# Minibinder substitutions against a Sphingomonadaceae response regulatory domain

The target is a response regulatory domain-containing protein from Sphingomonadaceae. Its site is made mostly of loops and the start of one helix, mixing charged side chains with exposed hydrophobic ones.

Target sequence: MSDALENKHVLIVEDEYFIASDLKKSLAAKGAHIVGPVGDLVGGLRLADSERVDAAILDVNLGGSNSYPLADRLAEREVPHIFVTGYDGWSMPEQYQHTPRISKPFCVTQVIKMIEDLFETGSP

Starting binder, 94 residues: SRLPELFARALEDLVRRLAAARERDPRLFRRLYVAIRRLFKEISKEGWRLKDSEDPRDRELFRRLGAVFLHYAARTFRNVMRFRPFMARRRAAQ

Modelled complex:
């Protein structure tokens, strides 16, 4: 029913390749243009600076770094984003607790719905 | 290549043990989940290495590893969503 993702540019930063690939395929099937995916913070920051990004999906743990600097960069630009976390992602710093998040393992349709909600009018 | 079969055999054992531990042994469940996640990370390293290779053998290996990952990720998801002690951490935070 919703075409909220049609022609939206969605950045995926996720170090687990097959998760990133599955997200890419699913979002593209909804009409999104995928930026990335990339598996590290440096790559994510580079794409965020050089490409149009309408929303982002960020794994918190990028295998040696975290995605919080990228989240901060996107927030400064008012680019909405969601976090994907590991099993113990409940201990996120307080300043990130208002950002929508989902823990692994997750259902891809749940992530799609969360991203769609970012583009729909649904303000408090 | 036998790599996908080796991953599948290891994951089958771990996911079966994960399911058996879910209601009976929360500490073992958590350890098994961590072990499963480590194998998923190893599969992902192969995915990043192989994603752009034009070698037909690499393309087939890549496809098989992806199939193994998706199959066992779905079964792991089912078990984690039924694991009640994850909810206990939220109660302790109250």
């Amino acid at each position: 029913m919703s075409d909220a993702l049609e022609n939206k540019h969605v950045l995926i930063v996720e170090d687990e390749y097959f998760i990133a690939s599955d997200l890419k395929k699913s979002l593209a099937a909804k009409g999104a243009h995928i930026v990335g995916p990339v598996g590290d913070l440096v790559g994510g920051l580079r794409l965020a600076d050089s490409e149009r990004v309408d929303a982002a999906i960020l794994d918190v743990n990028l295998g040696g770094s975290n995605s919080y600097p990228l989240a901060d960069r996107l927030a400064e630009r008012e680019v909405p984003h969601i976090f994907v976390t590991g099993y113990d992602g409940w201990s996120m710093p307080e300043q990130y607790q208002h950002t929508p998040r989902i823990s692994k393992p997750f259902c891809v349709t749940q992530v799609i719905k969360m991203i769609e909600d970012l583009f729909e009018t649904g303000s408090p | 290549s036998r790599l996908p079969e080796l991953f599948a055999r290891a994951l089958e054992d771990l996911v079966r043990r994960l399911a058996a531990a879910r209601e009976r042994d929360p500490r073992l469940f958590r350890r098994l989940y961590v072990a499963i996640r480590r194998l998923f990370k190893e599969i992902s390293k192969e995915g990043w290495r192989l994603k752009d290779s034009e070698d037909p053998r690499d393309r087939e290996l890549f496809r098989r590893l992806g199939a193994v990952f998706l199959h066992y990720a779905a079964r792991t998801f089912r078990n984690v969503m039924r694991f009640r002690p994850f909810m206990a951490r939220r109660r302790a935070a109250q």

The binder's helix 2 faces an acidic patch at target Asp15 and Glu16, while helices 2 and 3 both reach target Tyr17, Phe18, Tyr87 and Pro105. Every structure and binding outcome here is computed, and none has been measured. Each variant is built on the current lead, initially the starting binder, and compared with it.

## K41E and K51Y

Predicted binding for the K41E and K51Y variant is far weaker than for the current lead. In helix 2, Lys41 forms salt bridges with target Asp15 and Glu16, and Lys51 rests against target Tyr17. The variant has no reliable pose. Glutamate beside an acidic patch could be repelled, but the two substitutions cannot be separated.

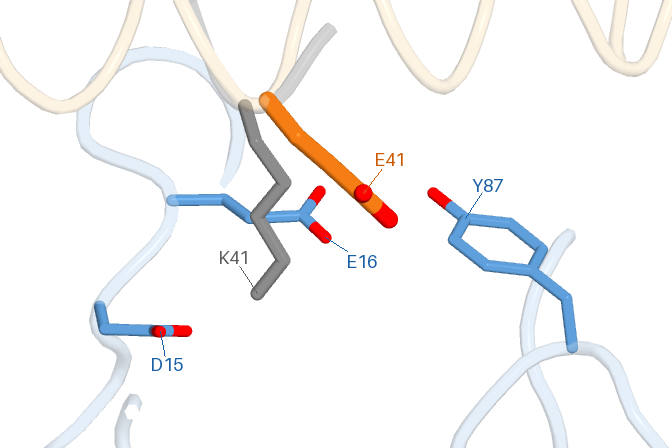
K41E beside target Asp15, Glu16 and Tyr87, with the old side chain gray, the new one orange and target residues blue. The close-ups each come from a single predicted structure, whose polar contacts are dashed; the text follows the consensus of the predictions, so the two can differ.

## I43M and W48N

Together, I43M and W48N appear to compromise predicted binding severely. In helix 2, Ile43 contacts target Phe18, while Trp48 covers target Tyr17, Val38 and Gly39 and hydrogen-bonds to the backbone of target Asp15. No convincing complex emerges. Asparagine probably cannot replace the indole's broad surface, though Met43 may contribute too.

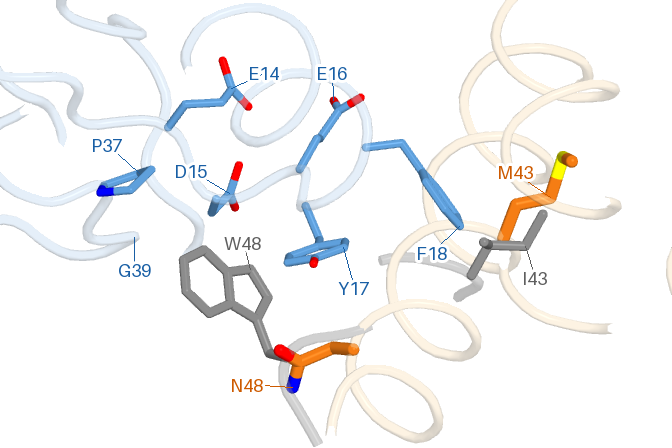
W48N and I43M with target Asp15, Tyr17, Phe18 and Gly39.

## S44Q and F77Y

Relative to the current lead, S44Q with F77Y weakens the modelled interaction. In helix 2, Gln44 keeps serine's hydrogen bond to the target Tyr17 backbone and adds one to that of Phe18, but its packing moves from Tyr17 to Phe18. In helix 3, Tyr77 retains target Pro105 and Phe106 but loses Cys107. The extra hydrogen bond does not yield a net gain.

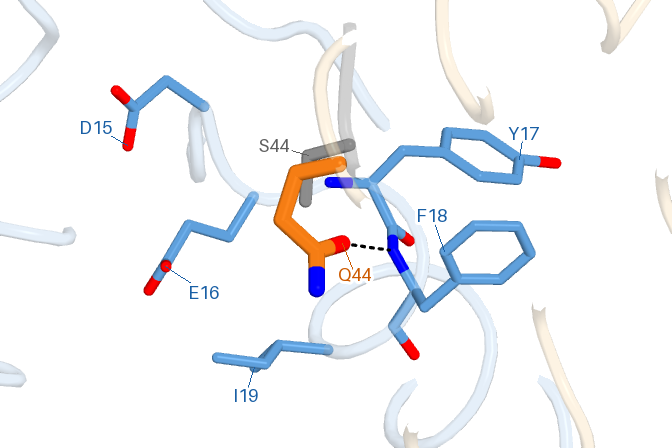
S44Q near target Glu16, Tyr17 and Phe18.

## R37S and G66I

Computed binding for R37S with G66I is much lower than for the current lead. Arg37 in helix 2 makes a salt bridge with target Glu16, and Gly66 in helix 3 only grazes target Phe18. The variant's placement is uncertain. Serine is too short for that bridge and isoleucine may crowd the space glycine leaves, but neither effect is isolated.

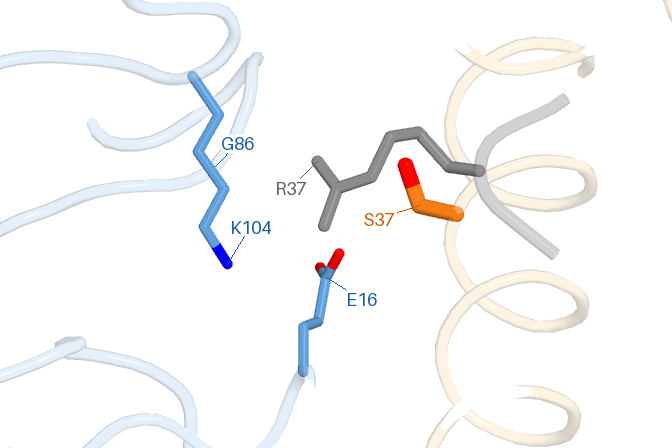
R37S with target Glu16, Gly86 and Lys104.

## R37Y and F86Y

R37Y with F86Y appears to reduce predicted binding. Tyr37 gives up arginine's salt bridge and merely brushes target Glu16 and Lys104. In helix 3, Phe86 lies against target Tyr87, whereas Tyr86 finds no lasting partner. Either loss could matter.

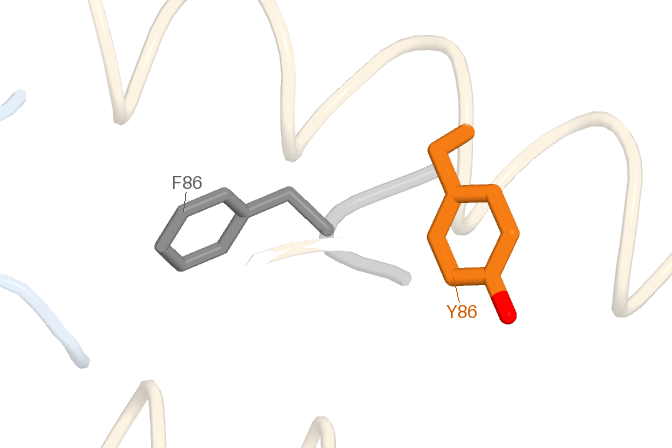
F86Y, with the old binder overlaid on the new pose and no target residue close enough to draw.

## K45P and L70H

K45P with L70H makes the modelled interaction far weaker, leaving no dependable pose. Lys45 has no stable target contact, and Leu70 in helix 3 scarcely reaches target Asp22, so lost contacts explain little. Proline lacks the backbone NH a helix needs and may distort helix 2 between binder Ser44 and Trp48, although the pair does not establish this.

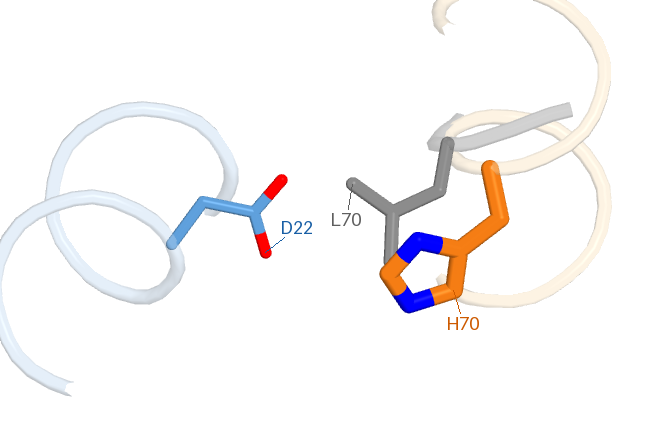
L70H beside target Asp22.

## F62Y and F86M

Predicted binding for F62Y with F86M is level with the current lead, which stays in place. In helix 3, Tyr62 preserves the packing on target Tyr17 and Phe18 and adds a hydrogen bond to Tyr17. Met86 loses target Tyr87, while binder Tyr33 and Arg89 let go of target Pro105 and Trp90, respectively. Gains and losses may cancel.

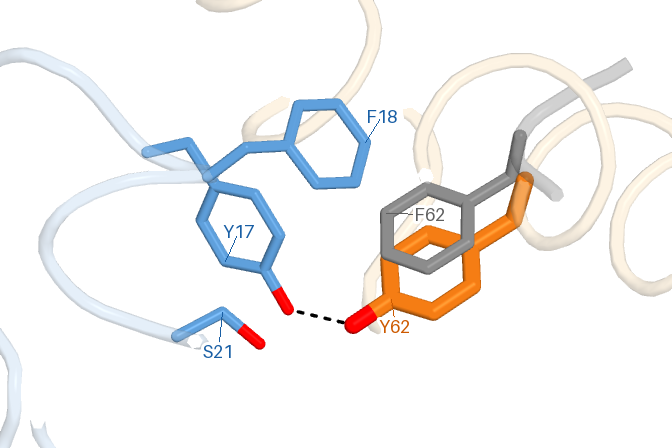
F62Y with target Tyr17, Phe18 and Ser21.

## F29H and F69W

F29H with F69W appears to boost predicted binding, and this variant becomes the current lead. Position 29 in helix 2 makes no consistent target contact before or after. In helix 3, Trp69 covers target Phe18 and Ile19 as phenylalanine does, and its larger ring may suit this hydrophobic patch, though neither substitution is tested alone.

Elsewhere, binder Arg37 gains packing on target Lys104, Trp48 reaches target Pro37, and Arg84 hydrogen-bonds to target Ser103. Binder Lys41 loses its bridge to target Glu16, and Phe86 and Arg89 lose their packing on the target.

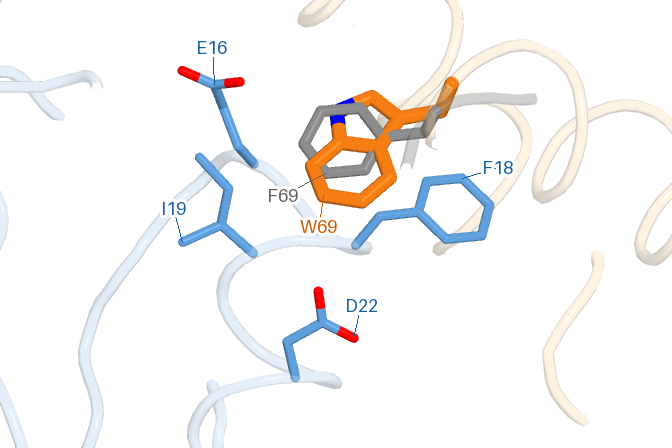
F69W with target Glu16, Phe18, Ile19 and Asp22.

## R37D

R37D makes the modelled interaction neither stronger nor weaker and is not kept. Asp37 replaces the salt bridge to target Glu16 with a nearby like charge, but also removes a positive charge from beside target Lys104. Binder Lys41 regains Glu16, His29 hydrogen-bonds to target Tyr87, and Arg91 meets target Trp90. These changes may compensate, so the arginine's bridge does not look indispensable.

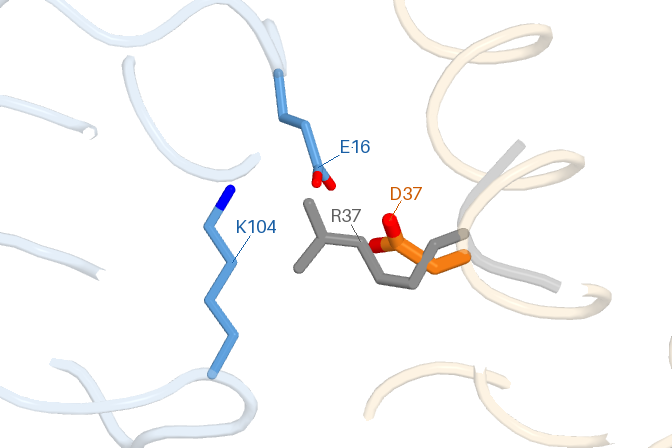
R37D with target Glu16 and Lys104.

## F83Y

Computed binding for F83Y is about the same as for the current lead, which is retained. Although Phe83 in helix 3 contacts target Tyr87 in the starting design, neither ring now engages the target steadily, which may explain the tolerance. Binder Arg37 loses its packing on target Lys104, and Arg84 a hydrogen bond to target Ser103, at no evident cost.

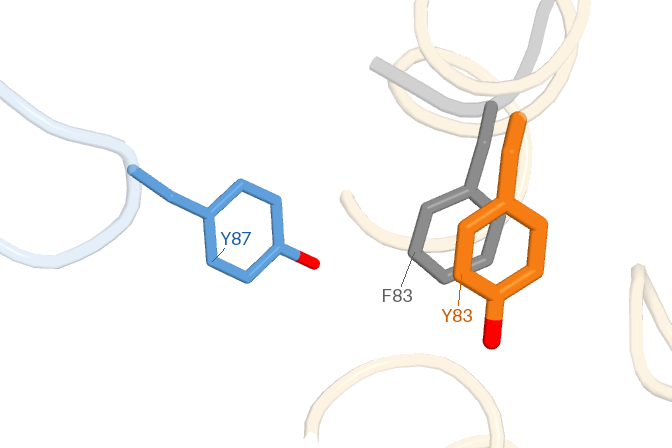
F83Y near target Tyr87.

## K51M and F83Y

K51M with F83Y appears to compromise predicted binding heavily, and the binder cannot be placed with confidence. Because F83Y alone is neutral, the result points to K51M or to the combination. Methionine could in principle mimic lysine's packing on target Tyr17, so the missing charge may matter, but the contacts do not show why.

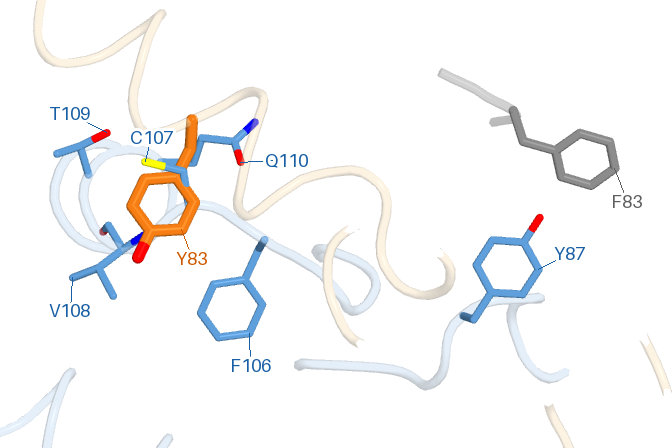
F83Y near target Tyr87, Phe106 and Cys107, with the variant overlaid on the earlier design's pose.

## R84V

Relative to the current lead, R84V weakens the modelled interaction. Arg84 in helix 3 hydrogen-bonds to target Ser103 and to the backbone from Ser103 through Pro105, which valine's short, nonpolar side chain cannot do. The pose shifts: binder Phe40 and Leu65 meet target Phe18, but Tyr33 and Arg37 lose contacts with target Lys104. The arginine probably helps hold this end of the interface in position.

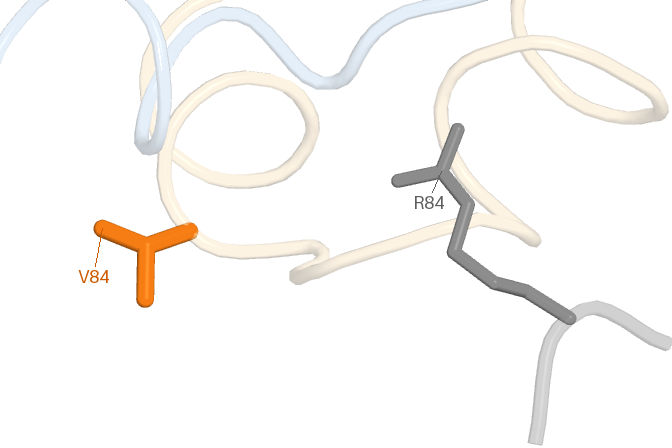
R84V, with the old binder superposed on the new pose and no target residue within drawing range.

## R37N and I43V

Predicted binding for R37N with I43V is lower than for the current lead. Asn37 leaves target Glu16 and Lys104 for Tyr87, and the shorter Val43 no longer reaches target Phe18. The binder shifts, and its Arg84 loses hydrogen bonds to target Ser103 and Lys104. New contacts, including a hydrogen bond from binder Trp69 to target Asp22, apparently do not compensate.

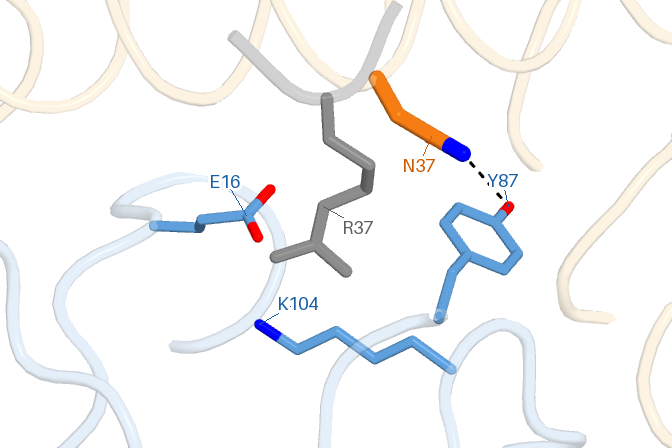
R37N with target Glu16, Tyr87 and Lys104.

## F77M and M81Y

F77M with M81Y appears to lower predicted binding. Phe77 spans target Pro105, Phe106 and Cys107, but Met77 holds only Pro105. A turn along helix 3, Tyr81 loses methionine's glancing contact with that proline. Binder Tyr33 and Arg84 also release the target Lys104 backbone. A flexible chain may fit this patch less well than a flat ring, though Tyr81 could share the cost.

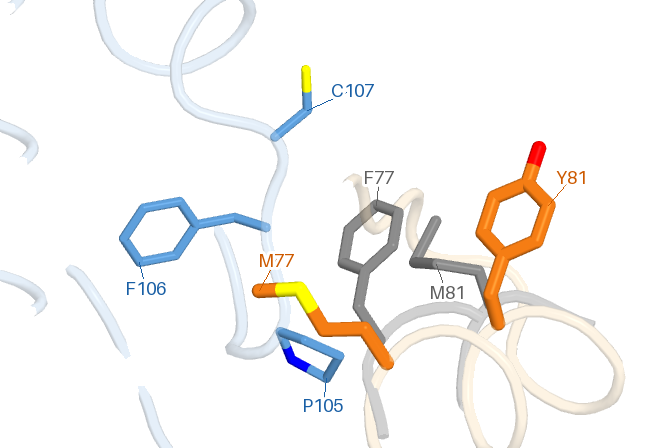
F77M and M81Y with target Pro105, Phe106 and Cys107.

## R37W and K41R

R37W with K41R makes the modelled interaction weaker. Both positions leave the acidic patch: Trp37 lies on target Tyr87 and Pro105, and Arg41 on Tyr87, without lysine's salt bridge to target Asp15. The pose moves, and binder Tyr33 loses its contacts with target Lys104 and Pro105. Keeping a positive charge at position 41 does not preserve the arrangement in this pair.

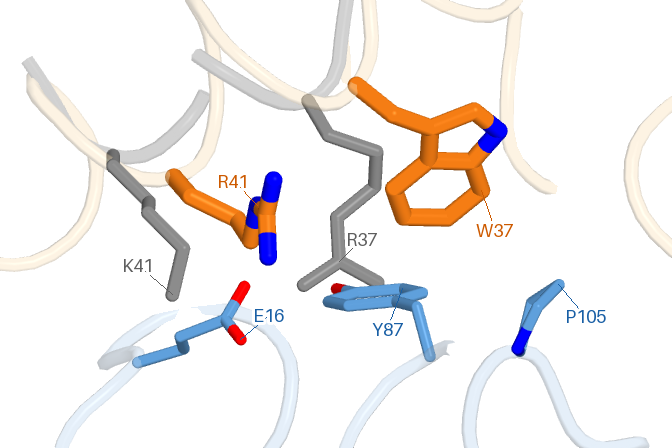
R37W and K41R near target Glu16, Tyr87 and Pro105, with the old binder overlaid on the new pose.

## R37Q

Computed binding for R37Q falls below that of the current lead. Glutamine only skims target Glu16 and Lys104, losing arginine's salt bridge and packing. Aspartate loses these too and is tolerated, so the difference may lie in the compensating contacts that appear with Asp37 but not with Gln37.

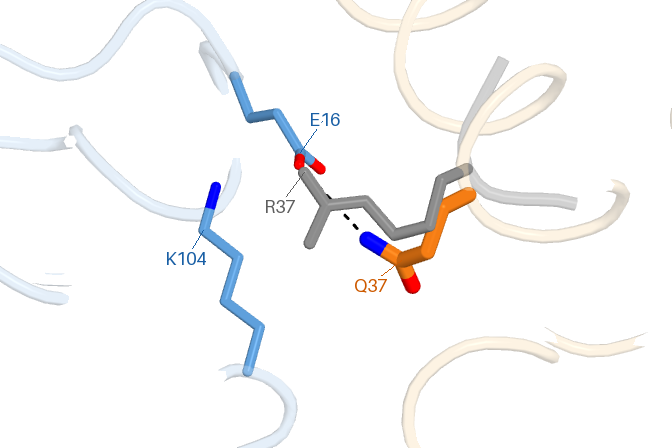
R37Q beside target Glu16 and Lys104.

## F77Y

On its own, F77Y appears to compromise predicted binding. Tyr77 keeps target Pro105 but loses Phe106 and Cys107, and binder Tyr33 and Arg84 lose their hydrogen bonds to the target Lys104 backbone. The added hydroxyl seems to unsettle a close, nonpolar fit. It may also account for some of the earlier decline with S44Q.

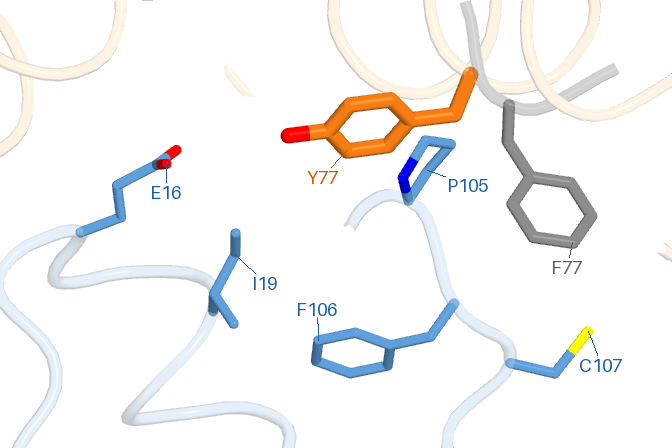
F77Y with target Ile19, Pro105, Phe106 and Cys107.

## G47L

G47L strengthens the modelled interaction and is carried forward as the current lead. Gly47 in helix 2 hardly touches target Tyr17 and Phe18, whereas leucine packs against both. It probably fills a hydrophobic gap, and it also favors helix more than glycine does.

Binder Lys41 gains packing on target Asp15, a salt bridge to Asp59 and a hydrogen bond to the Asn61 backbone. The gain comes despite binder Tyr33, Ile43 and Ser44 losing packing on target Pro105, Phe18 and Tyr17, respectively.

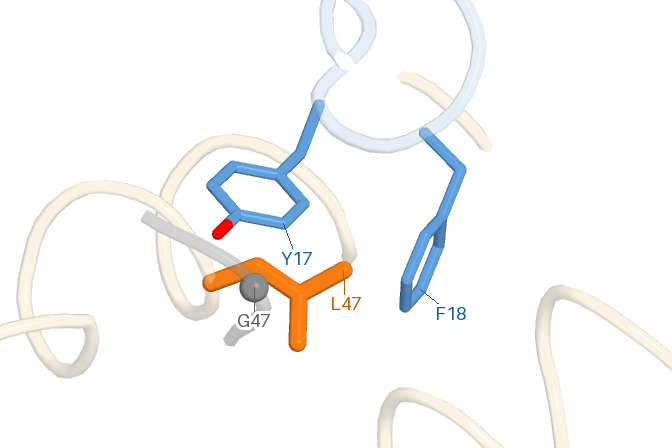
G47L with target Tyr17 and Phe18.

## L70H and P85A

Predicted binding for L70H with P85A is far higher than for the current lead, which this variant replaces. Both sit in helix 3. His70 packs on target Phe18, as Leu70 does in this background, and position 85 has no persistent target contact either way. The gains lie elsewhere, with binder Tyr33 packing on target Lys104 and Pro105, and Val34 on target Tyr87.

Removing proline may regularize the helix, and histidine may suit the neighboring aromatic ring, but the credit cannot be divided. L70H also appears in the poor K45P variant, which adds to the suspicion of Pro45, although the backgrounds differ.

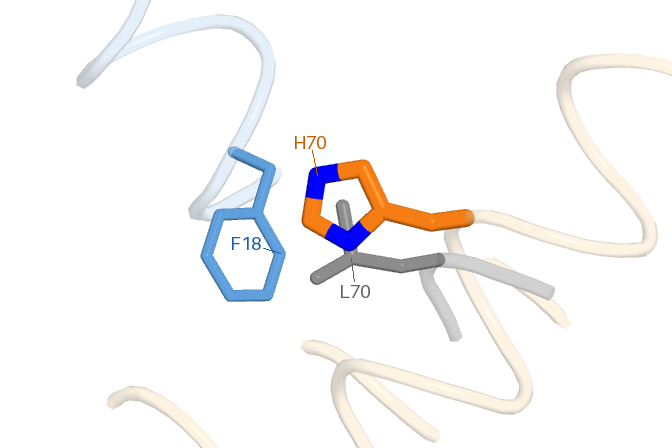
L70H beside target Phe18.

## The resulting design

The best design overall carries F29H, G47L, F69W, L70H and P85A. It is predicted to bind far better than the starting binder, with a confidently modelled interface.

Final sequence: SRLPELFARALEDLVRRLAAARERDPRLHRRLYVAIRRLFKEISKELWRLKDSEDPRDRELFRRLGAVWHHYAARTFRNVMRFRAFMARRRAAQ

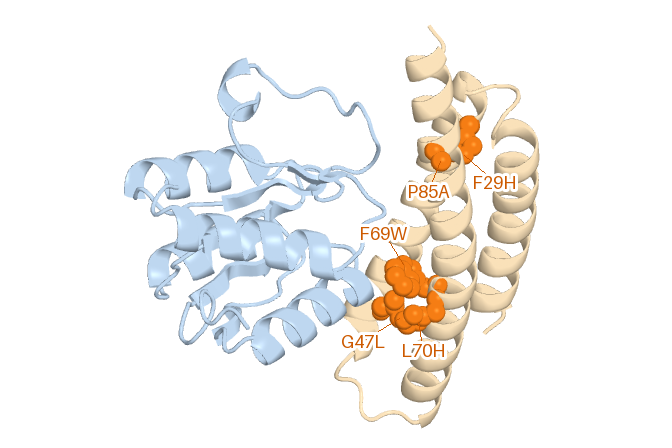
The whole final complex, with the target pale blue, the binder pale orange and side chains that differ from the start as orange spheres.

## What the predictions favor

Around target Tyr17, Phe18 and Ile19, the predictions favor broad hydrophobic cover from binder Leu47, Trp48, Phe62 and Trp69, joined by His70 and Lys51. Leu47 is the only gain traced to a single substitution. Binder Ser44 adds a hydrogen bond to the target backbone here.

At the acidic patch, they favor binder Lys41 against target Asp15 and Asp59, and Arg37 against target Glu16. Aspartate is tolerated at position 37, while every variant with an uncharged residue there does worse, though only glutamine is tested alone.

Along target Ser103 to Cys107, they favor an unmodified phenyl ring at binder position 77 and a long hydrogen-bond donor, arginine, at 84. Binder Tyr33 links the backbone of this segment with target Tyr87.

The clearest substitutions to avoid are F77Y, R84V and R37Q. Evidence from pairs also argues for caution with an acid at position 41, a small residue at 48, bulk at 66, replacement of Lys51, and proline within the contacting helices.